Side-chain changes in a minibinder designed against a bacterial gamma carbonic anhydrase family protein

The target is a bacterial protein of the gamma carbonic anhydrase family, and the sequence used here may represent only one of its domains. The binder is a helical miniprotein of 75 residues.

Target sequence: MQYSVAPFKGVWPQVEESVFLADGVRILGDVIIAQSANIWFNSVVRGDENAIRIGRFTNIQDNTTIHVQDTHSCTVGDYVTVGHNALLHGCRIANNCIIGMGSVIMNGVEIGENCIVGARSLITENKVIPPNSLVVGSPARVIRKLEPEQIEEIRESALHYNKLAIEYINYRKNV

Starting binder sequence: MRTEAERSRRFSPRETEDFLRRLARRLRRLAARNGPDEDLESVERFYLRLAADGRLTQNSLEGLDAWAEAYAASR

Backbone model:
Amino acid sequence: MQYSVAPFKGVWPQVEESVFLADGVRILGDVIIAQSANIWFNSVVRGDENAIRIGRFTNIQDNTTIHVQDTHSCTVGDYVTVGHNALLHGCRIANNCIIGMGSVIMNGVEIGENCIVGARSLITENKVIPPNSLVVGSPARVIRKLEPEQIEEIRESALHYNKLAIEYINYRKNV
Amino acid sequence: MRTEAERSRRFSPRETEDFLRRLARRLRRLAARNGPDEDLESVERFYLRLAADGRLTQNSLEGLDAWAEAYAASR
């Protein structure tokens, strides 16, 4: 099944030409997706109650839901990796983060740049995570600061996914 | 005991100024004890951005406290 990009109440998503959208992706309403982002199979980005912004070179992996409500928009920065089956709801995630697969990030959460959120973490409403943090658990806690090498690995993850997305784009052209 | 509504209430300008002075003192003490560290500058920049946007809350202070404990433990 193809991906869909649809309006809600006359508001159309704005998806940059370089963005890769996998099959089954649903993008609705007040959504802006920046250069070279890539959204993977069956993910839902539903900007019907507020705005959603997804930064450059950010990957949203399979079966992820990004939603909002009237009091909380959602912003995902540049070079962010959002792992499989994540739920991002009304939160702000700065640049160069990894959101581990299966994590739930609730309304009002602020995550600073260069953070790693461990797999299946729950970050409860309105929590504020400073930059360069390793955060794990349900409910999540800051465990320690990240080392420069770990921060660099975050950037490498985003670049790896960009290369993979380009391969999928090229495959579509040759099929 | 603070409720979630109390923890998420946006700081007033005076409360914001108080938080920023507290932040600066805390970061100076960490730098004096452990030497200069780009992480301290990143944390300061993050909270300055929240302050400029009027988004500081008690949750911001609790996040800073948790971060400082983790920072000290990693040294």
């Amino acid at each position: 099944m193809q991906y869909s990009v649809a309006p809600f109440k006359g508001v159309w998503p704005q998806v940059e030409e370089s963005v890769f959208l996998a099959d089954g992706v649903r993008i609705l309403g007040d959504v802006i997706i920046a250069q070279s982002a890539n959204i993977w199979f069956n993910s839902v980005v539903r900007g019907d109650e507020n705005a959603i912004r997804i930064g450059r070179f950010t990957n949203i992996q399979d079966n992820t839901t990004i939603h909002v409500q009237d009091t909380h928009s959602c912003t995902v920065g540049d070079y962010v990796t959002v792992g499989h089956n994540a739920l991002l709801h009304g939160c702000r995630i700065a640049n160069n983060c990894i959101i581990g697969m299966g994590s739930v990030i609730m309304n009002g959460v602020e995550i600073g740049e260069n953070c790693i959120v461990g797999a299946r973490s729950l970050i409860t409403e309105n929590k504020v995570i400073p930059p360069n943090s390793l955060v794990v658990g349900s409910p999540a806690r800051v465990i320690r600061k990240l080392e420069p090498e770990q921060i660099e690995e975050i950037r490498e993850s985003a670049l790896h996914y960009n290369k993979l997305a380009i391969e999928y784009i090229n495959y579509r052209k040759n099929v | 005991m603070r409720t979630e509504a109390e923890r998420s209430r946006r700081f007033s300008p005076r409360e914001t100024e108080d938080f920023l002075r507290r932040l600066a003192r805390r970061l100076r003490r960490l730098a004096a004890r452990n030497g200069p560290d780009e992480d301290l500058e990143s944390v300061e920049r993050f909270y300055l951005r929240l302050a400029a946007d009027g988004r500081l809350t008690q949750n911001s202070l609790e996040g800073l406290d948790a971060w400082a404990e983790a920072y000290a433990a990693s040294r």

The site on the target is made up of strands and their neighbouring loops. The strands contribute Ser133 and the stretch from Val142 to Lys145. The loops supply Arg92, Glu110 to Gly112, Glu125, Asn126, Val128 to Asn132, and Leu146. The starting binder faces this mixture of nonpolar and charged groups with its first, third and fourth helices and with loop residues.

All structures and outcomes below are computed predictions, and real binding could behave differently. Each round makes one change to the template, meaning the best design up to that point, and is judged against it.

Round 1. Changing proline 36 of the binder to glutamate leaves the ranking about the same. The position lies in a loop, and neither side chain makes a lasting contact with the target. Replacing a rigid ring with a flexible, charged group seems to matter little away from the interface. The starting design remains the template.

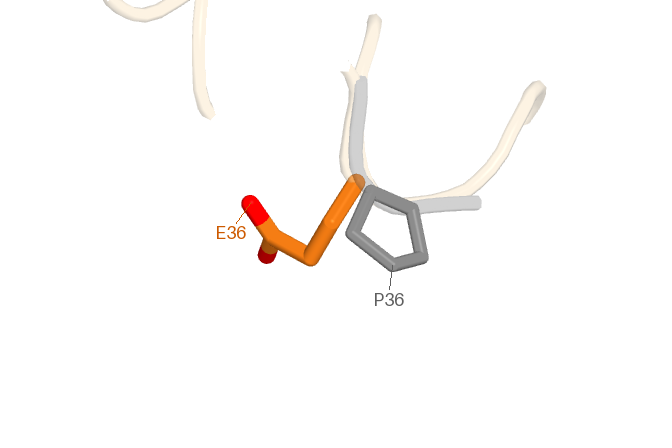
Proline 36 to glutamate, with no target residue near enough to draw; the close-ups show the old side chain in gray, the new one in orange and target residues in blue. Here and below, any dashes link polar atoms that lie close in one sampled model; a bond that most other predictions lack is treated as absent in the text.

Round 2. With serine 8 changed to methionine, in the binder's first helix, the design ranks worse. Both side chains rest against the target's Asn126, so the longer one finds no additional partner. The binder's Glu4 also comes near the target's Glu125, pairing two negative charges. A long nonpolar side chain may fit poorly beside this polar loop, and Ser8 is kept.

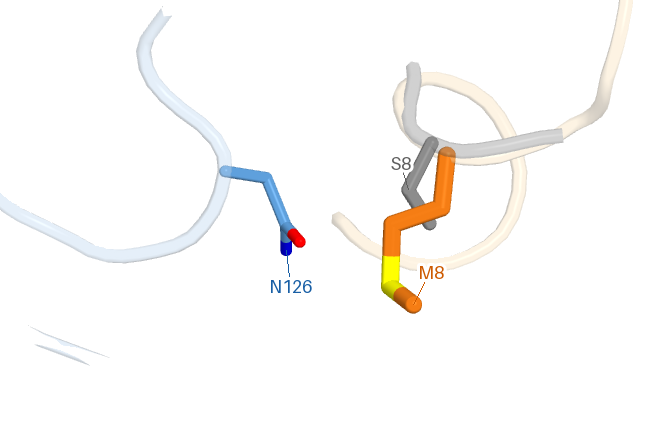
Serine 8 to methionine, shown with the target's Asn126.

Round 3. The modelled interface improves when alanine 70, in the fourth helix, becomes valine. Alanine touches only Arg144 of the target, whereas valine retains that contact and extends to Val142 and Ile143. Its compact, branched side chain probably fills space against the strand that a single methyl group leaves open. Val70 enters the template.

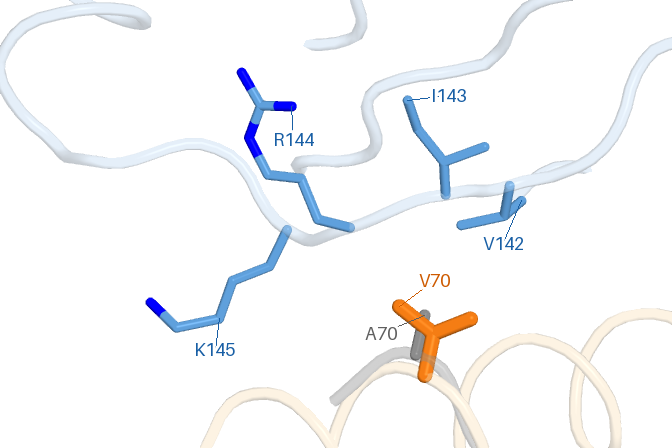
Alanine 70 to valine, beside target residues Val142, Ile143, Arg144 and Lys145.

Round 4. Aspartate 53 to glutamate, in the third helix, ranks better. The aspartate has no persistent partner on the target, but the glutamate forms a salt bridge with the target's Arg92. Since the charge is unchanged, the benefit most likely comes from the extra methylene group, which brings the carboxylate within reach of the arginine. Glu53 is carried forward alongside Val70.

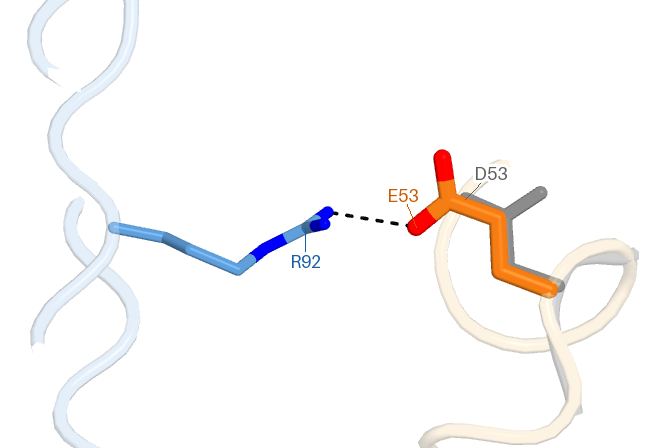
Aspartate 53 to glutamate, shown with the target's Arg92.

Round 5. When phenylalanine 46 is changed to leucine, the modelled interface deteriorates sharply. From the third helix, the aromatic ring spreads over the target's Gly112, Val128, Ile129, Pro130 and Pro131, and of these leucine reaches only Pro131. Salt bridges appear elsewhere, from the binder's Asp37 to the target's Lys145 and from the binder's Arg49 to the target's Glu110, although Arg49 also approaches the positive Arg92 of the target. They do not make up the loss, which suggests that this patch needs a broad, flat side chain as well as a nonpolar one. Phe46 stays.

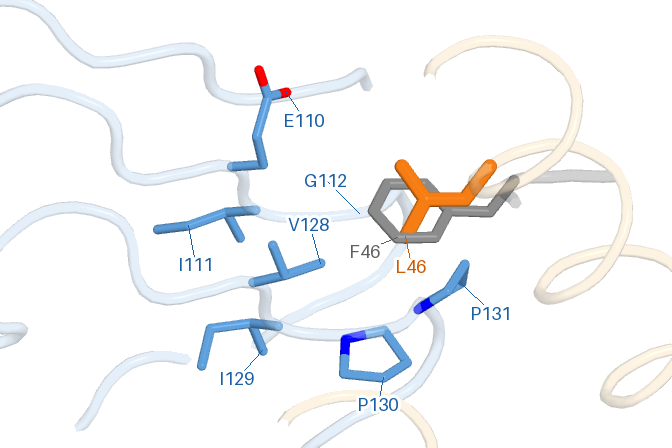
Phenylalanine 46 to leucine, with target residues Glu110 to Gly112 and Val128 to Pro131.

Round 6. The design ranks worse with glycine 63, in the fourth helix, changed to phenylalanine. The glycine only grazes the target's Val128 and Pro130, while the ring meets Lys127, Ile129, Val135, Ala140, Arg141 and Val142. Other contacts rearrange as well. The binder's Glu4 and Ser8 lose their packing against the target's Asn126, though Ser8 gains a hydrogen bond to it. The binder's Phe46 exchanges the target's Ile129 for Ile111, and its Glu62 meets the target's Lys127. The added bulk appears to shift the binder on the site, so that wider contact comes with a poorer overall fit. The template retains Gly63.

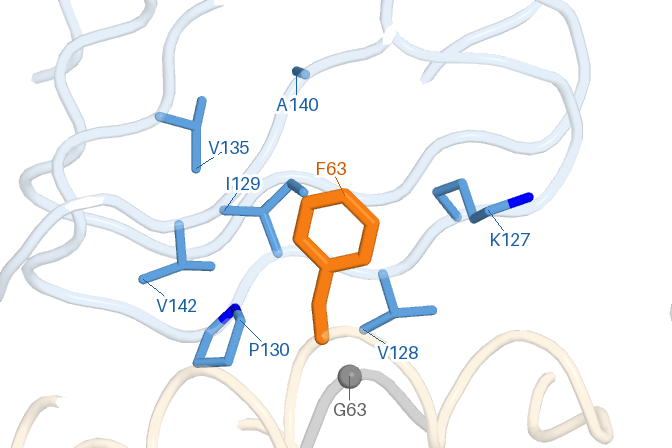
Glycine 63 to phenylalanine, among target residues that include Lys127, Ile129, Val135, Ala140 and Val142.

Round 7. Valine 70 to glutamine ranks far worse. Glutamine holds on to the target's Ile143 but gives up Val142 and Arg144. A longer side chain ending in a polar amide seems unable to reproduce the close nonpolar fit of valine against this strand, and the change is discarded.

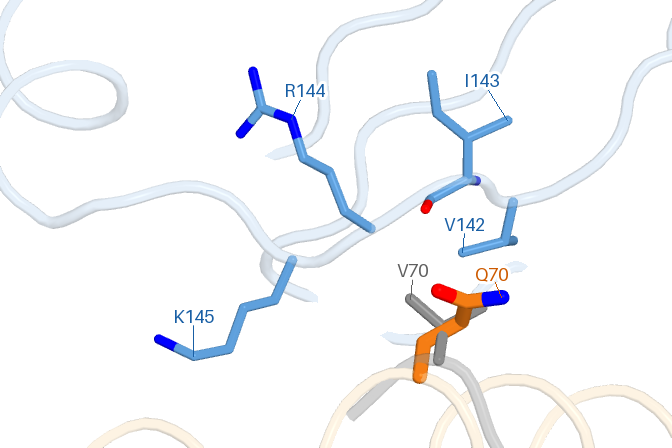
Valine 70 to glutamine, beside the target strand from Val142 to Lys145.

Round 8. Changing valine 43 to arginine, in the third helix, makes the design rank much worse. Valine only brushes the target's Pro130 and Pro131. With arginine, the binder can no longer be placed on the target with confidence, so its new contacts cannot be interpreted. One plausible reason is that a long, charged side chain has no room where the helix passes these prolines. Val43 is retained.

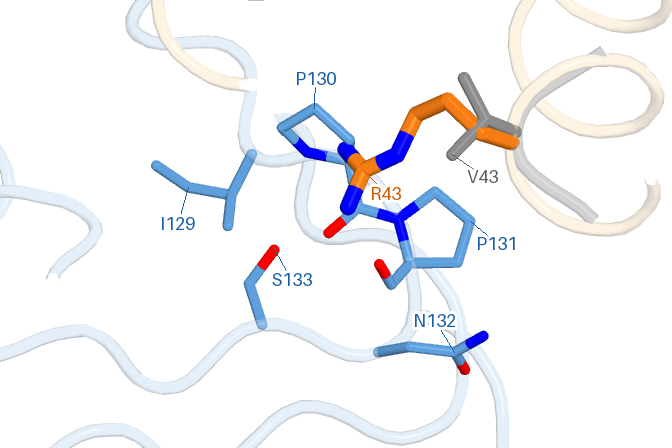
Valine 43 to arginine, with the variant laid onto the template's pose beside target residues Ile129 to Ser133.

Round 9. Arginine 49 to lysine, also in the third helix, leaves the modelled interface about as good as before. The arginine makes no consistent contact with the target, and the lysine lies near the target's Arg92. This proximity of positive charges carries no evident cost, perhaps because an exposed, flexible side chain can move aside. The template is unchanged.

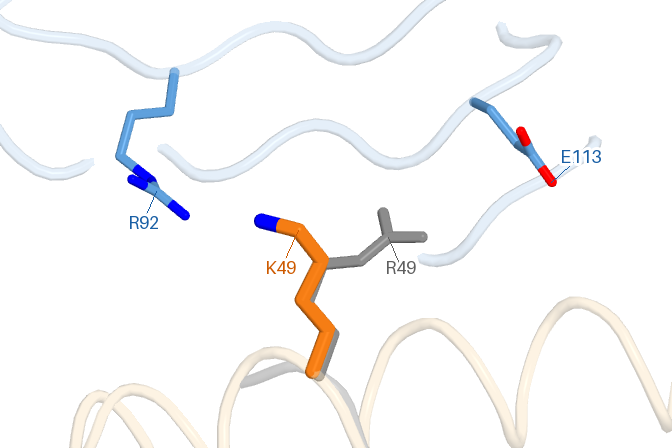
Arginine 49 to lysine, shown with the target's Arg92 and Glu113.

Round 10. The modelled interface deteriorates when valine 70 becomes lysine. Lysine still lies against the target's Val142 and Ile143, presumably through its hydrocarbon stem, but the contact with Arg144 is lost. Its positive charge may also be unwelcome on a strand that carries Arg144 and Lys145. As with glutamine, the longer side chain covers less of the strand, and Val70 stays.

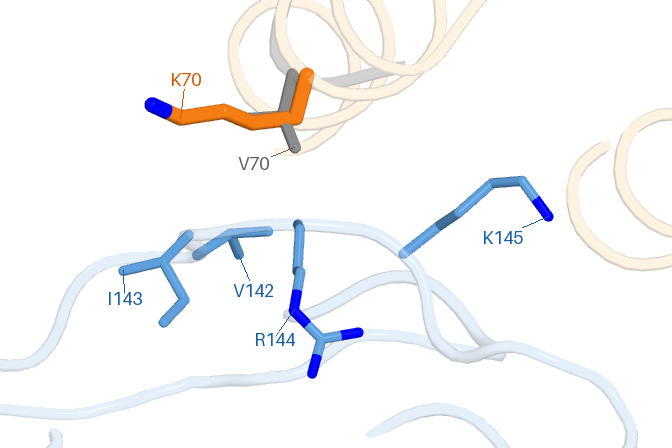
Valine 70 to lysine, with target residues Val142, Ile143, Arg144 and Lys145.

Round 11. With arginine 55 changed to glutamate, the design ranks far worse. This loop residue of the binder forms a salt bridge with the target's Glu110 while resting against the target's Arg92, despite their shared charge. Glutamate loses both contacts and sets a negative charge beside Glu110, and the binder's Arg49 now lies near Arg92. Turning an attraction into a repulsion is the likely cause, with the pairing to Glu110 apparently outweighing any cost of adjacent arginines. Arg55 is kept.

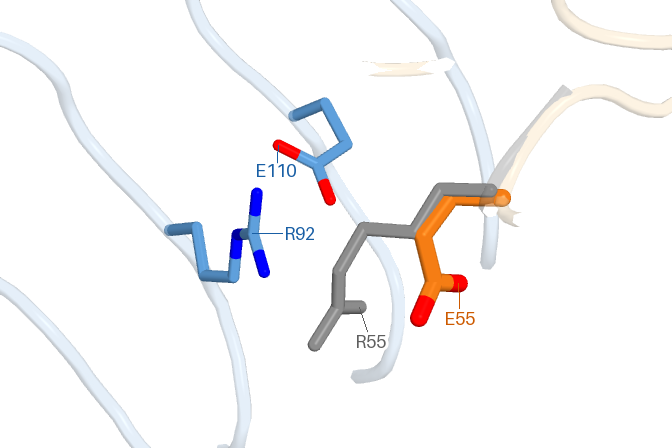
Arginine 55 to glutamate, shown with the target's Arg92 and Glu110.

Round 12. Glutamate 53 to leucine causes a large deterioration of the modelled interface. The salt bridge to the target's Arg92 disappears, and leucine finds no stable contact in its place. The binder's Val43 settles against the target's Pro131, but this does not compensate. Together with the aspartate result, this suggests that position 53 needs both a negative charge and enough length to deliver it. Glu53 remains.

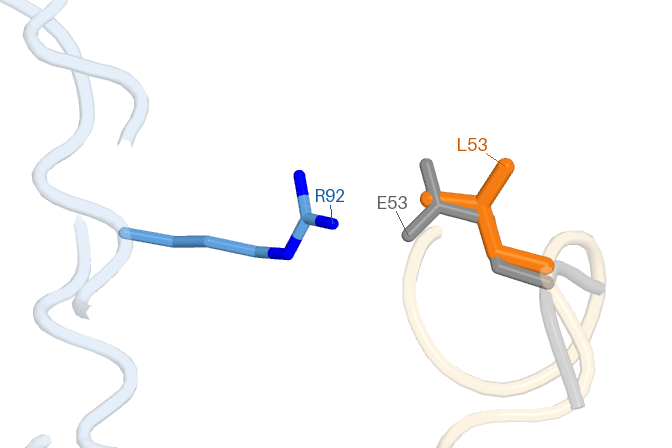
Glutamate 53 to leucine, shown with the target's Arg92.

Round 13. Changing tyrosine 47 to phenylalanine, in the third helix, gives a design that ranks better. Tyrosine lies against the target's Pro130, and phenylalanine preserves that contact while adding Val128. The side chains differ only by a hydroxyl group, whose removal probably lets the ring sit closer to this nonpolar surface without burying a polar atom. Phe47 joins Val70 and Glu53 in the template.

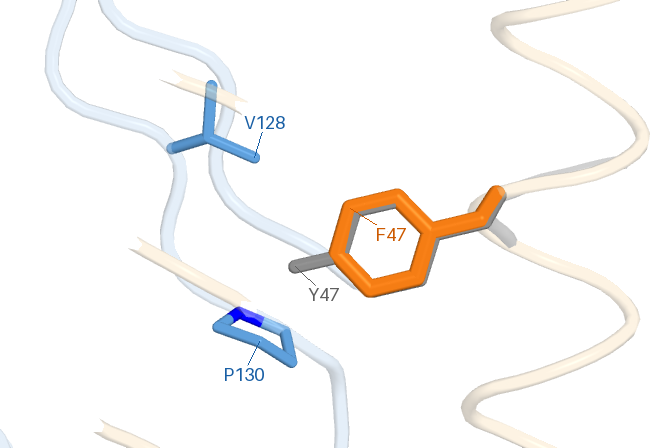
Tyrosine 47 to phenylalanine, beside the target's Val128 and Pro130.

Round 14. Aspartate 39 to asparagine, in the third helix, makes no clear difference to the ranking. Aspartate forms a hydrogen bond with the target's Asn132 and a salt bridge with its Lys145. Asparagine loses the salt bridge, but keeps the hydrogen bond and fits against Asn132. The charge therefore seems dispensable here, at least while the link to Asn132 survives. The template keeps Asp39.

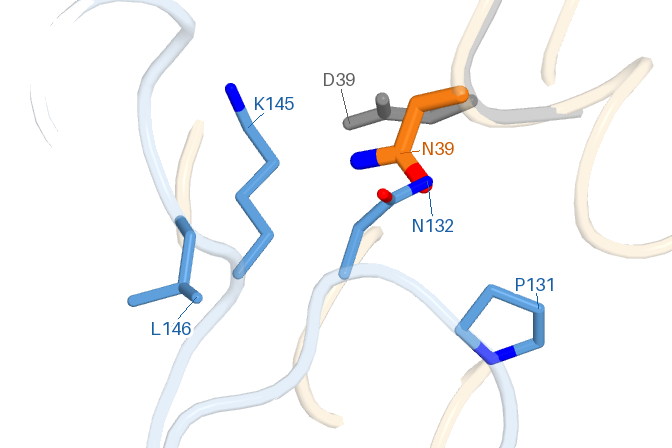
Aspartate 39 to asparagine, with target residues Pro131, Asn132, Lys145 and Leu146.

Round 15. The design ranks worse when valine 70 is changed to leucine. Leucine touches the target's Val142 and Ile143 but, like glutamine and lysine, misses Arg144. Because leucine is nonpolar, polarity alone cannot account for the pattern at this position. Shape is the likelier explanation: valine branches next to the backbone and spans the strand, alanine seems too small to do so, and the longer residues seem to carry their bulk too far out. Val70 is retained.

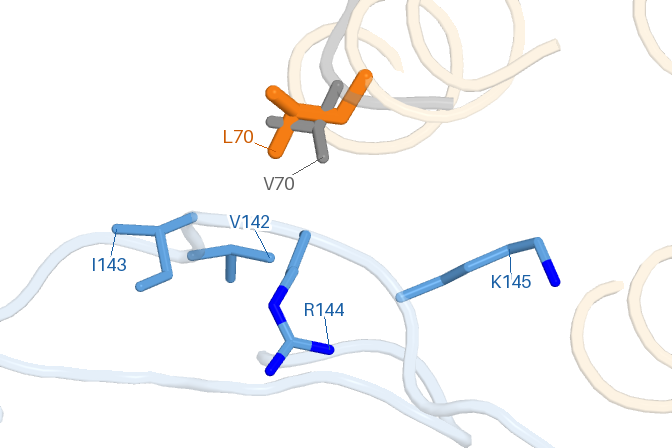
Valine 70 to leucine, beside target residues Val142 to Lys145.

Round 16. On changing leucine 50 to isoleucine, in the third helix, the modelled interface deteriorates. Both side chains touch the target's Glu110, so the local contact does not explain the result. However, the binder's Glu53, about one helical turn away, loses its salt bridge to the target's Arg92. Moving the branch closer to the backbone may disturb the geometry that this pairing requires. Leu50 stays.

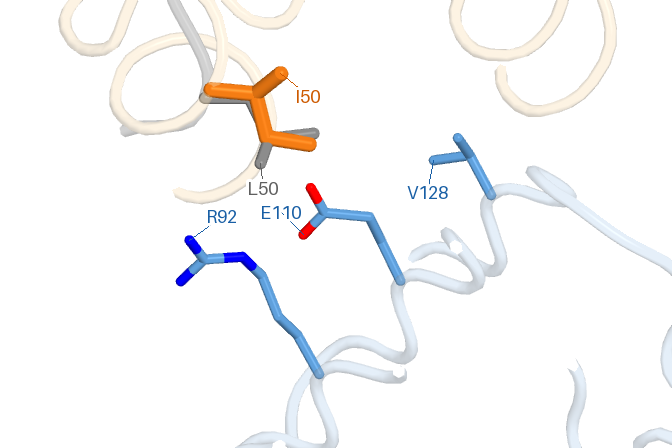
Leucine 50 to isoleucine, with the target's Arg92, Glu110 and Val128.

The best design overall is the template reached in round 13, which combines alanine 70 to valine, aspartate 53 to glutamate and tyrosine 47 to phenylalanine. It ranks far better than the starting design, and its interface is predicted with confidence.

Final binder sequence: MRTEAERSRRFSPRETEDFLRRLARRLRRLAARNGPDEDLESVERFFLRLAAEGRLTQNSLEGLDAWAEVYAASR

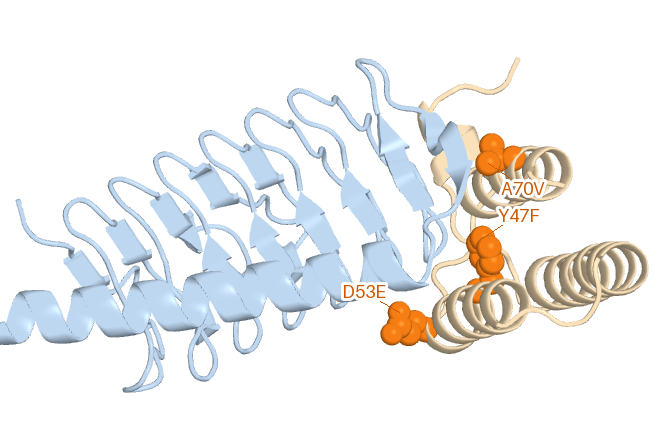
The whole final complex, with the target in pale blue, the binder in pale orange and the side chains that differ from the start as orange spheres.

Against this target, the predictions favor an aromatic centre covering the loop from Val128 to Pro131. Phenylalanine is preferred to leucine at binder position 46 and to tyrosine at position 47. Beside the target strand from Val142 to Arg144, position 70 does best with a compact, branched nonpolar residue, valine. At the charged part of the site, the predictions favor Glu53 reaching the target's Arg92 and Arg55 pairing with the target's Glu110, with leucine at position 50 apparently supporting the first of these bridges.

Around these positions, the binder's Glu4, Ser8 and Asn59 meet the target's Asn126, its Trp67 lies on Pro130 and its Tyr71 on Lys145, although only Ser8 among them is varied here. Position 39 accepts either aspartate or asparagine as a partner for the target's Asn132, and positions 36 and 49 tolerate the changes tried. The predictions disfavor large side chains in place of the binder's Ser8, Val43 and Gly63, anything longer than valine among the residues tried at position 70, and changes that break the salt bridges to the target's Arg92 or Glu110.